Side-chain replacements in a nanobody against FliW

The target was the flagellar assembly factor FliW from Eubacteriales.

Target sequence: MQINTEPFGAIEIHEEDVITFPEGIPGFEELRRFTLLSMGEGFVNFFWLQSLERPEICFVVTDPFVIYNGYEVKLEDADVEFLGITSPDTVLTLVVVVIPEDPRDIRVNLKAPLIINVEKKLGKQVLQQDESLPIRYYLNR

Starting nanobody, numbered sequentially rather than by an antibody scheme: QLQLVESGGGLVQAGGSMRLSCAASRNIILTYMGWHRQAPGKQRELVAKILGERINYADSVKGRFTISRDNTKNTVYLQMNSLKVEDTAVYYCAAFSDTSTVDYWGQGTQVTVSS

Backbone model:
Amino acid sequence: MQINTEPFGAIEIHEEDVITFPEGIPGFEELRRFTLLSMGEGFVNFFWLQSLERPEICFVVTDPFVIYNGYEVKLEDADVEFLGITSPDTVLTLVVVVIPEDPRDIRVNLKAPLIINVEKKLGKQVLQQDESLPIRYYLNR
Amino acid sequence: QLQLVESGGGLVQAGGSMRLSCAASRNIILTYMGWHRQAPGKQRELVAKILGERINYADSVKGRFTISRDNTKNTVYLQMNSLKVEDTAVYYCAAFSDTSTVDYWGQGTQVTVSS
């Protein structure tokens, strides 16, 4: 299937590459279909989370387990049921990257990971209850 | 439709090292990828599998083999160290639909470990 993107123009994706966020993402609740795209050489752990509905809406995401020592995610039973998770082996965890003009201020929100069931192709942003998790964790400081 | 092409197999002496590569025909970011092997007269068995940072190894290869991926190249690797004669097998790249079901196989690459 062909989709429009602002970063890459029109691209071809497979239907298996589509992730459904049934409730959207907070602030973008109307956007429910996304795909992950590689950012290219030199950005191995960074991805575009591209909306299928709005070509101009694209998040940068990364793997929190690579960047934060001892990162843990707790899912409540309701989140496990909502996402259809039957095994932890099917769970992909990502965090949204904020990229301001000054690259020293590049940061992630570790308290609000995106949880993706790759088997069911379902995603949800799940606010963590751990008050010690930073909302602003800087990558270049 | 996902095509998988293995490379890097061959002959190696026991104690040696070898790296296998599996090139995928499309984006594998959301795809649970892995390696299986089939020794002569044996059933095909899981060697390693990877999704994001989630990695699993068969007990017989833990500490000797390392699976990794480069999503910018749609490629999965298997670094095999401290090879043993019993590691001799055809190695297959696999893409899983779930934790146990393989949807796509490569054609395989032969690894032969000589004593």
């Amino acid at each position: 299937m062909q989709i429009n993107t602002e970063p890459f123009g029109a691209i071809e994706i497979h239907e298996e590459d589509v992730i459904t966020f049934p409730e959207g993402i907070p602030g973008f609740e109307e956007l429910r279909r996304f795909t992950l795209l590689s950012m290219g050489e030199g950005f191995v752990n960074f991805f575009w989370l591209q909306s299928l509905e709005r070509p101009e809406i694209c998040f940068v995401v990364t793997d929190p387990f690579v960047i934060y020592n001892g990162y843990e995610v707790k899912l409540e039973d309701a989140d496990v049921e909502f996402l259809g998770i039957t095994s932890p082996d099917t769970v992909l965890t990502l965090v949204v990257v904020v990229i301001p003009e000054d690259p020293r201020d590049i940061r992630v929100n570790l308290k609000a990971p995106l949880i993706i069931n790759v088997e069911k192709k379902l995603g949800k942003q799940v606010l963590q209850q751990d008050e010690s998790l930073p909302i602003r964790y800087y990558l270049n400081r | 439709q996902l095509q998988l092409v293995e490379s890097g197999g061959g002959l190696v002496q026991a104690g040696g090292s070898m790296r296998l590569s599996c090139a995928a025909s499309r984006n594998i970011i959301l795809t649970y990828m892995g390696w299986h092997r089939q020794a002569p007269g044996k059933q095909r068995e899981l060697v390693a599998k990877i999704l994001g940072e989630r990695i699993n190894y068969a007990d017989s290869v833990k500490g000797r083999f390392t699976i990794s991926r480069d999503n910018t190249k749609n490629t999965v690797y298997l670094q095999m160290n401290s090879l043993k004669v019993e590691d001799t097998a055809v190695y297959y790249c696999a893409a899983f639909s779930d934790t146990s079901t393989v949807d796509y196989w490569g054609q395989g690459t032969q690894v032969t470990v000589s004593s």

All structures and changes in binding were computed predictions, and none was checked by experiment.

The first design changed Thr99 to Ser in the nanobody's CDR3, and computed binding went up. Both side chains lay against the target's Asp89, so the contacts did not explain the gain. Serine kept the hydroxyl and shed a methyl group, which may have made for an easier fit. This design became the parent, the sequence on which further replacements were made and against which they were judged.

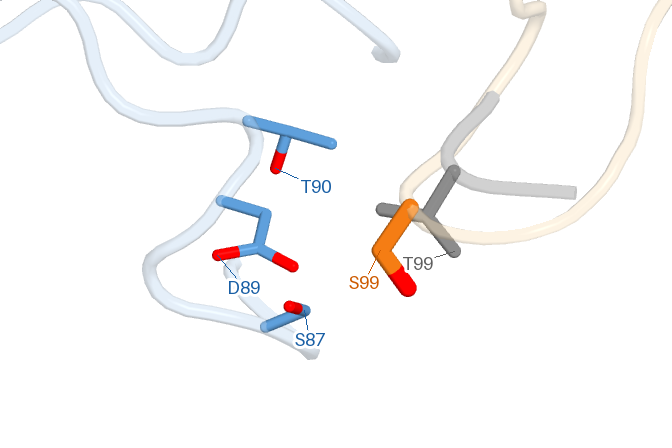
Thr99 to Ser near target Ser87, Asp89 and Thr90, with the old side chain gray, the new one orange and target residues blue. Here and below, any dashes link polar atoms that lie close in one sampled model; the text goes by what most predictions agree on, which may be fewer bonds.

Changing Arg26 to His in CDR1 made the nanobody less likely to bind, by the model. Arginine had rested against the target's His14 and formed a salt bridge with its Glu16. Histidine stayed against His14 and hydrogen-bonded to it, but the salt bridge was gone. A shorter, mostly neutral side chain was probably a poorer partner for the glutamate, and the parent kept Arg26.

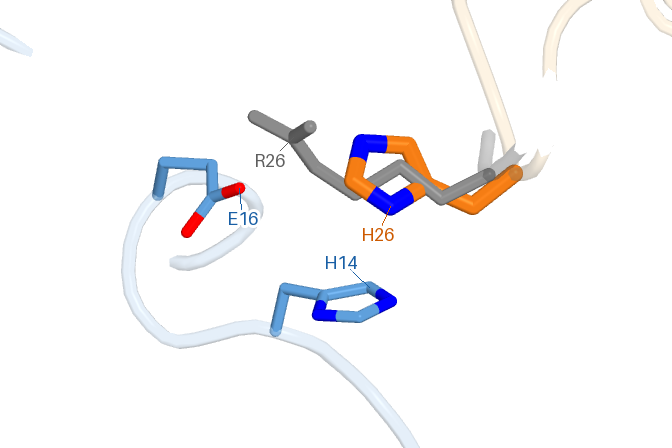
Arg26 to His, with target His14 and Glu16.

With Tyr32 to Phe, also in CDR1, computed binding fell steeply. The ring still met the target's Asp89 and now reached Thr90 as well. Elsewhere, however, binder Leu30 lost contact with target Val118, and binder Ser99 with target Asp89. Since only a hydroxyl had been removed, a reasonable inference was that this acidic patch preferred a side chain with a polar tip. Tyrosine stayed.

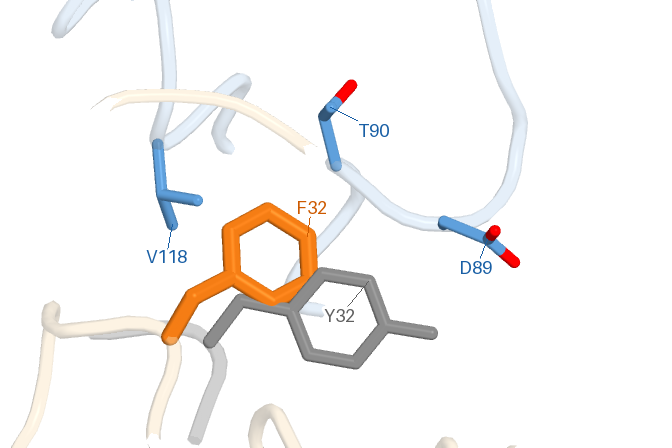
Tyr32 to Phe, with target Asp89, Thr90 and Val118.

In CDR2, Arg54 to Ile left the design much less likely to bind, according to the model. Arginine had lain along the target's Pro88 and Asp89 and donated a hydrogen bond to the Pro88 backbone. Isoleucine kept only the Asp89 contact, and the binder's Leu30 and Ser99 again parted from target Val118 and Asp89. A branched hydrocarbon seemed ill suited to a site offering carbonyl oxygens and a negative charge. The replacement was dropped.

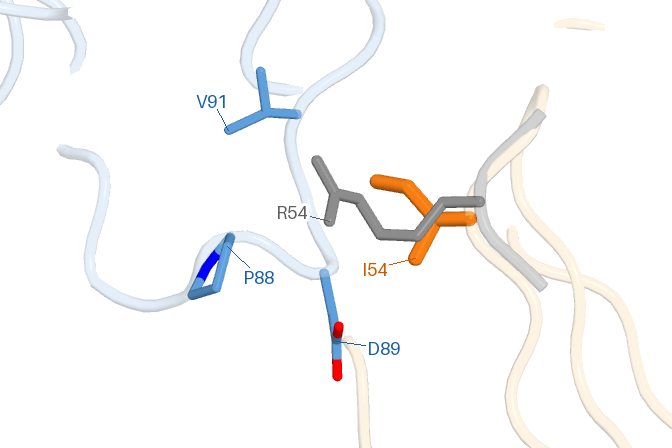
Arg54 to Ile, with target Pro88, Asp89 and Val91.

The replacement of Thr31 to Arg in CDR1 raised computed binding. Threonine had found no lasting partner on the target, whereas the longer, positive arginine reached its Glu16 and formed a salt bridge. Binder Tyr32 also gained a hydrogen bond to the backbone of target Asp89. These gains apparently outweighed the loss of binder Leu30's contacts with target Leu36 and Val118, and of a salt bridge between binder Lys49 and target Asp89. The new parent carried Arg31 and Ser99.

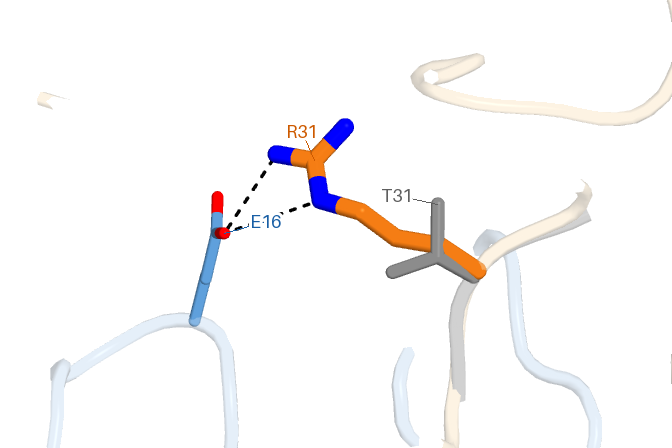
Thr31 to Arg, with target Glu16.

After the change of Arg26 to Leu, computed binding went far down. The parent's arginine had leaned on target His14 and Glu16 and paired with the glutamate's charge, while leucine only grazed His14. Other contacts shifted: binder Arg31 gained a salt bridge to target Asp17, and framework residues Asn71 and Thr72 let go of target Ser38. Leucine could offer neither a charge nor a side-chain hydrogen bond, which probably explained its cost at this polar site. It was not kept.

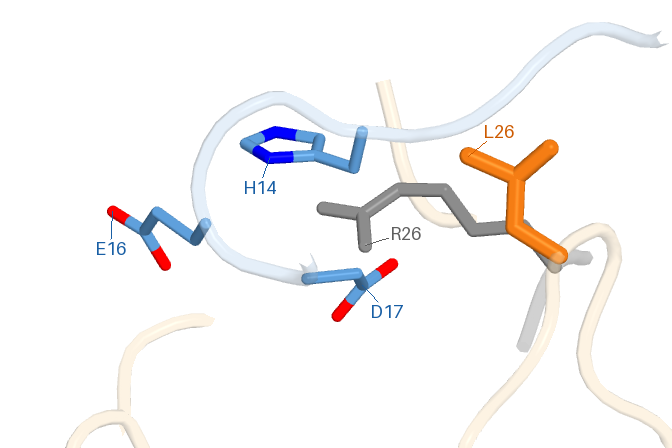
Arg26 to Leu, with target His14, Glu16 and Asp17.

A design with Arg26 to Tyr was less likely to bind than the parent, by the model. Tyrosine preserved the contact with target His14 and made a hydrogen bond to Glu16 in place of the salt bridge. The backbone hydrogen bond between binder Asn71 and target Ser38 was lost. A neutral donor appeared to be only a partial substitute for a positive charge, and Arg26 remained.

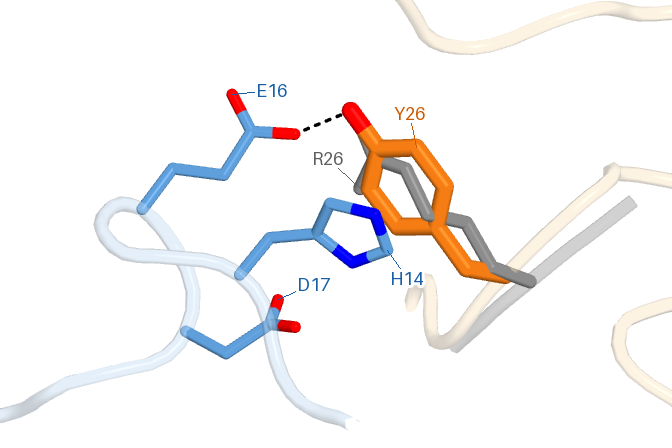
Arg26 to Tyr, with target His14, Glu16 and Asp17.

Changing Arg54 to Lys left computed binding about where it was. In this parent, arginine hydrogen-bonded to the backbone of target Pro88 and Val91 and lay against Asp89. Lysine kept the bond to Pro88 and rested against Asp89 and Val91. Another long, positive side chain thus seemed able to do much the same job, but the parent was retained.

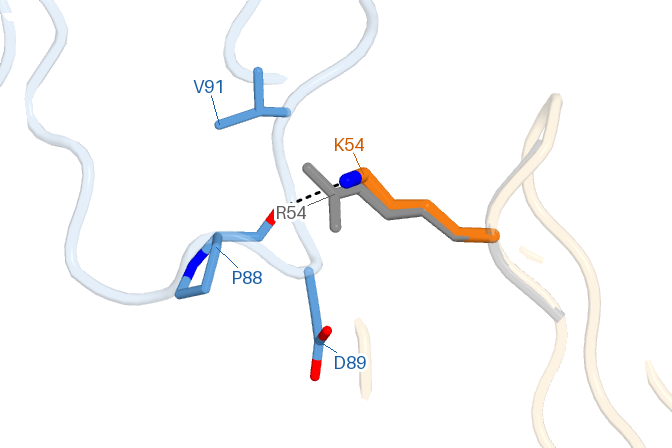
Arg54 to Lys, with target Pro88, Asp89 and Val91.

With Ser99 to Gly, computed binding went down. Serine had sat against target Asp89, whereas glycine made only glancing contact with Asp89 and Thr90. Gains elsewhere, including the return of the salt bridge from binder Lys49 to Asp89, did not compensate. Taken with the threonine result, this suggested that the position suited a small side chain better than none, though glycine may also have loosened the loop. Ser99 was carried forward.

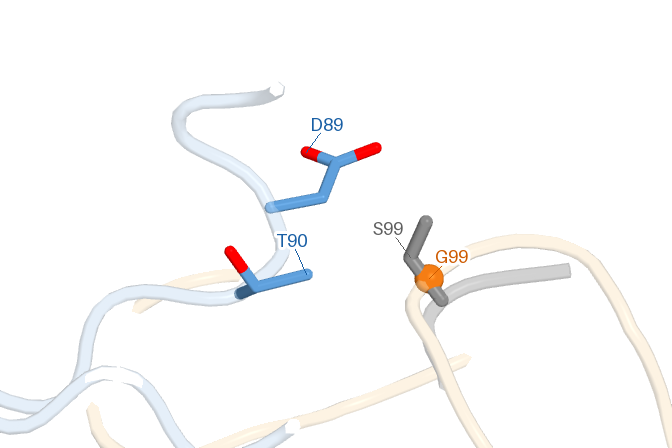
Ser99 to Gly, with target Asp89 and Thr90.

In CDR1, Ile29 to Arg made binding far less likely in the model. Isoleucine had nestled against Leu36, Leu37 and Phe47 on the target's strands. The model could not place the arginine variant reliably, so its contacts could not be interpreted. Putting a charge on a hydrophobic patch generally carries a cost in stripping away water, a plausible cause here. The parent kept Ile29.

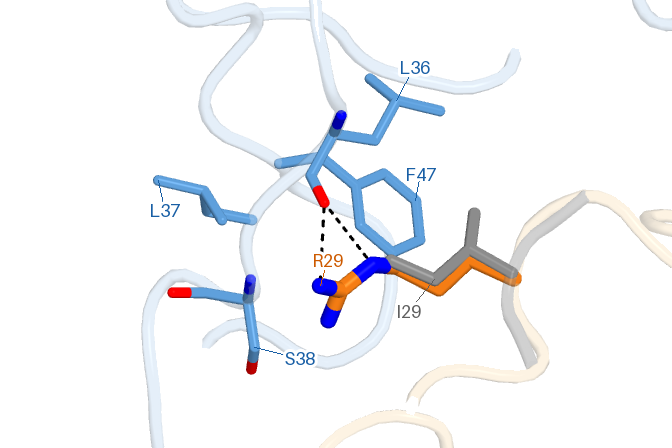
Ile29 to Arg, with target Leu36, Leu37, Ser38 and Phe47.

In CDR3, Asp98 to Gly made the nanobody more likely to bind, by the model. Aspartate had pressed against the target's Glu119, bringing negative charges together. Glycine hardly met that residue, so relief of repulsion was the likeliest explanation. Binder Leu30 also regained target Leu36, while binder Asn71 and Thr72 lost their contacts with target Ser38. Gly98 joined Arg31 and Ser99 in the new parent.

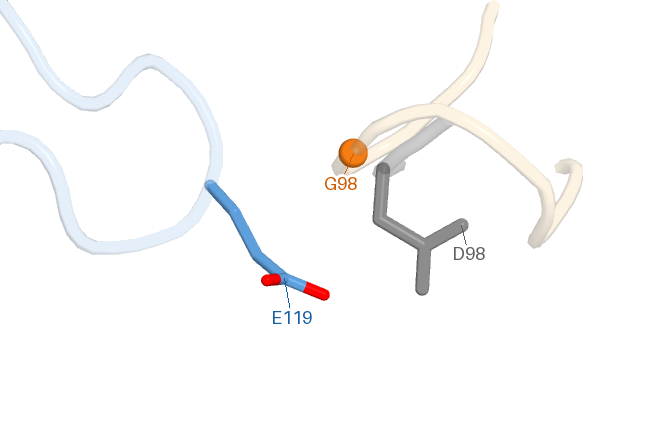
Asp98 to Gly, with target Glu119.

Returning Arg31 to Thr sent computed binding sharply down. The salt bridge to target Glu16 vanished, and threonine again made no persistent contact. No other contacts changed, which strengthened the inference that the earlier benefit of Arg31 had come from the charge pair itself. Arginine was retained.

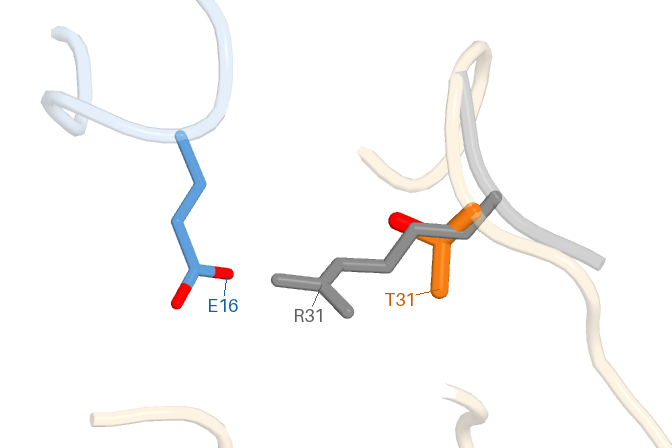
Arg31 to Thr, with target Glu16.

The replacement of Arg31 to Lys lowered computed binding. Lysine still formed the salt bridge with target Glu16, but the wider interface rearranged. Binder Tyr32 and Arg54 lost their hydrogen bonds to the backbone of target Asp89 and Val91, respectively, and binder Leu30 left target Lys121. New contacts, among them binder Lys49's salt bridge to Asp89, did not make up the difference. Arginine's reach or broad charged end seemed to matter along with its charge, and the parent stood.

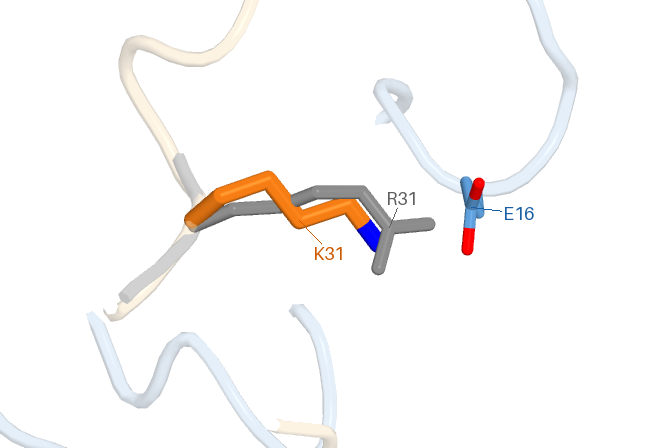
Arg31 to Lys, with target Glu16.

Arg54 to Lys was tried again, now on the parent containing Gly98, and computed binding was essentially unchanged. This time lysine lay against target Asp89 without arginine's hydrogen bonds to the Pro88 and Val91 backbone. That suggested a flexible, positive side chain near Asp89 counted for more than those particular bonds. Arg54 stayed in place.

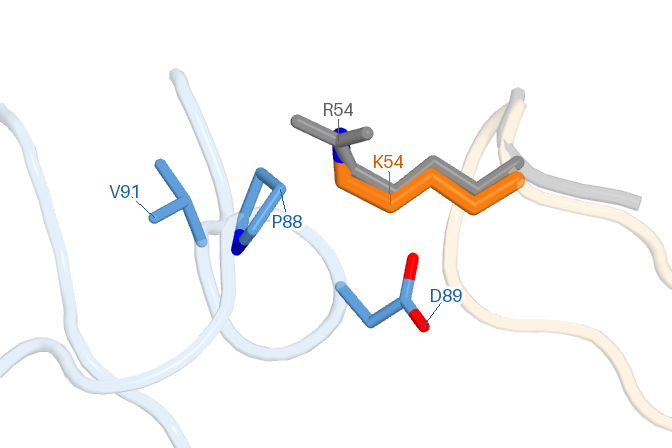
Arg54 to Lys, with target Pro88, Asp89 and Val91.

A design with Tyr32 to Arg was about as likely to bind as the parent, by the model. Like tyrosine, arginine rested against target Asp89 and hydrogen-bonded to its backbone. Nearby contacts were traded: binder Lys49 and Ser99 gained polar interactions with Asp89, while binder Arg54 and Ser99 lost their packing against it. Set beside the phenylalanine result, this implied that a hydrogen-bond donor mattered more here than an aromatic ring. The parent kept Tyr32.

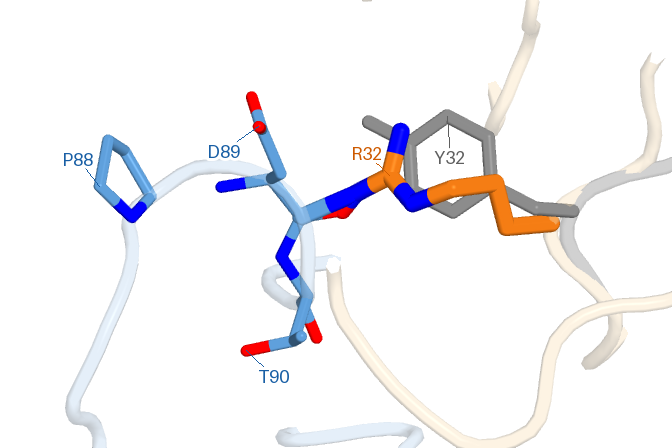
Tyr32 to Arg, with target Pro88, Asp89 and Thr90.

On changing Arg26 to Asn, computed binding went down. Arginine in this parent formed salt bridges with both Glu16 and Asp17 of the target, besides touching His14. Asparagine retained only the His14 contact. Like the other replacements at this position, it lacked a full positive charge, the most probable reason for the decline. It was discarded.

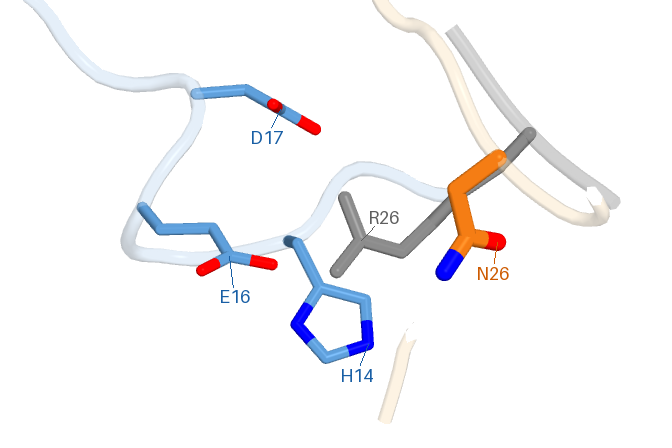
Arg26 to Asn, with target His14, Glu16 and Asp17.

With Arg54 to Tyr, the model judged the nanobody less likely to bind. The hydrogen bonds to the backbone of target Pro88 and Val91 disappeared along with the Asp89 contact, leaving the ring just brushing Val91. Binder Ser99 also came away from Asp89. A rigid, neutral ring apparently could not stand in for a flexible, positive chain, and the parent was unchanged.

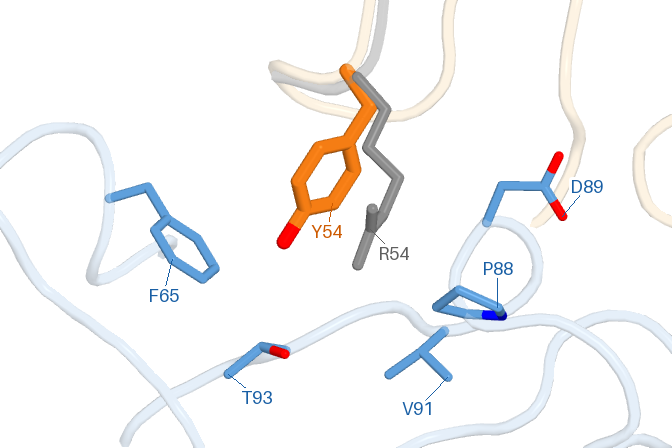
Arg54 to Tyr, with target Phe65, Pro88, Asp89, Val91 and Thr93.

Changing Ser97 to Arg in CDR3 made no appreciable difference to computed binding. Serine had only skimmed the target's Val118 and Glu119, and arginine settled on no target residue. An added positive charge seemed to bring little without a partner to engage, so Ser97 remained.

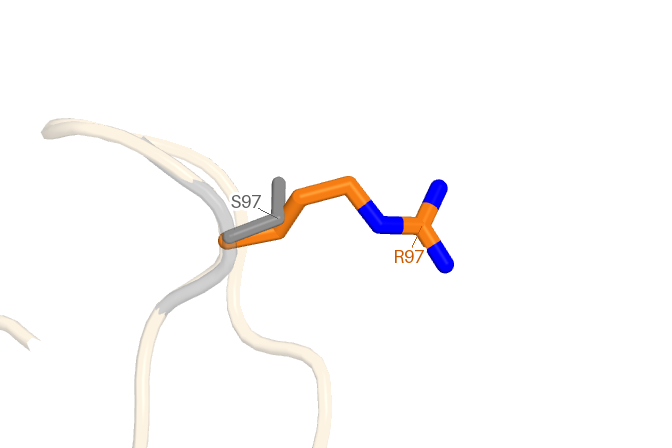
Ser97 to Arg, with no target residue close enough to be drawn.

The best design overall combined Thr31 to Arg, Asp98 to Gly and Thr99 to Ser. By the model, it was far more likely to bind than the starting nanobody, and its interface was predicted with confidence.

Final sequence: QLQLVESGGGLVQAGGSMRLSCAASRNIILRYMGWHRQAPGKQRELVAKILGERINYADSVKGRFTISRDNTKNTVYLQMNSLKVEDTAVYYCAAFSGSSTVDYWGQGTQVTVSS

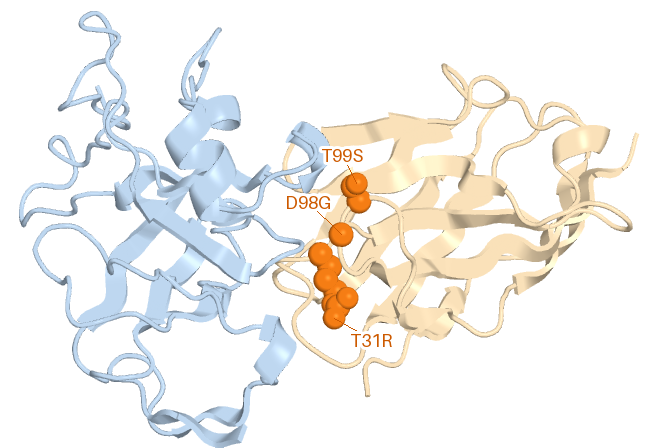
The whole final complex, with the target pale blue, the binder pale orange and the side chains that differ from the start as orange spheres.

Against FliW, the predictions favored positive side chains placed where they could engage the target's acidic residues. Binder positions 26 and 31 did best with arginine, facing target Glu16 and, for position 26, Asp17 as well. Even lysine fell short at 31. Around target Asp89, the preferred binder residues were arginine or lysine at 54, a hydrogen-bond donor such as tyrosine or arginine at 32, and serine rather than threonine or glycine at 99. Binder Ile29 supplied hydrophobic contact with target Leu36, Leu37 and Phe47, alongside binder Leu30, which was never varied. Near target Glu119, glycine was favored over aspartate at binder position 98.

The predictions argued against purely hydrophobic side chains at binder positions 26, 32 and 54, against a short neutral one at 31, against arginine on the hydrophobic patch facing 29, and against a negative charge at 98.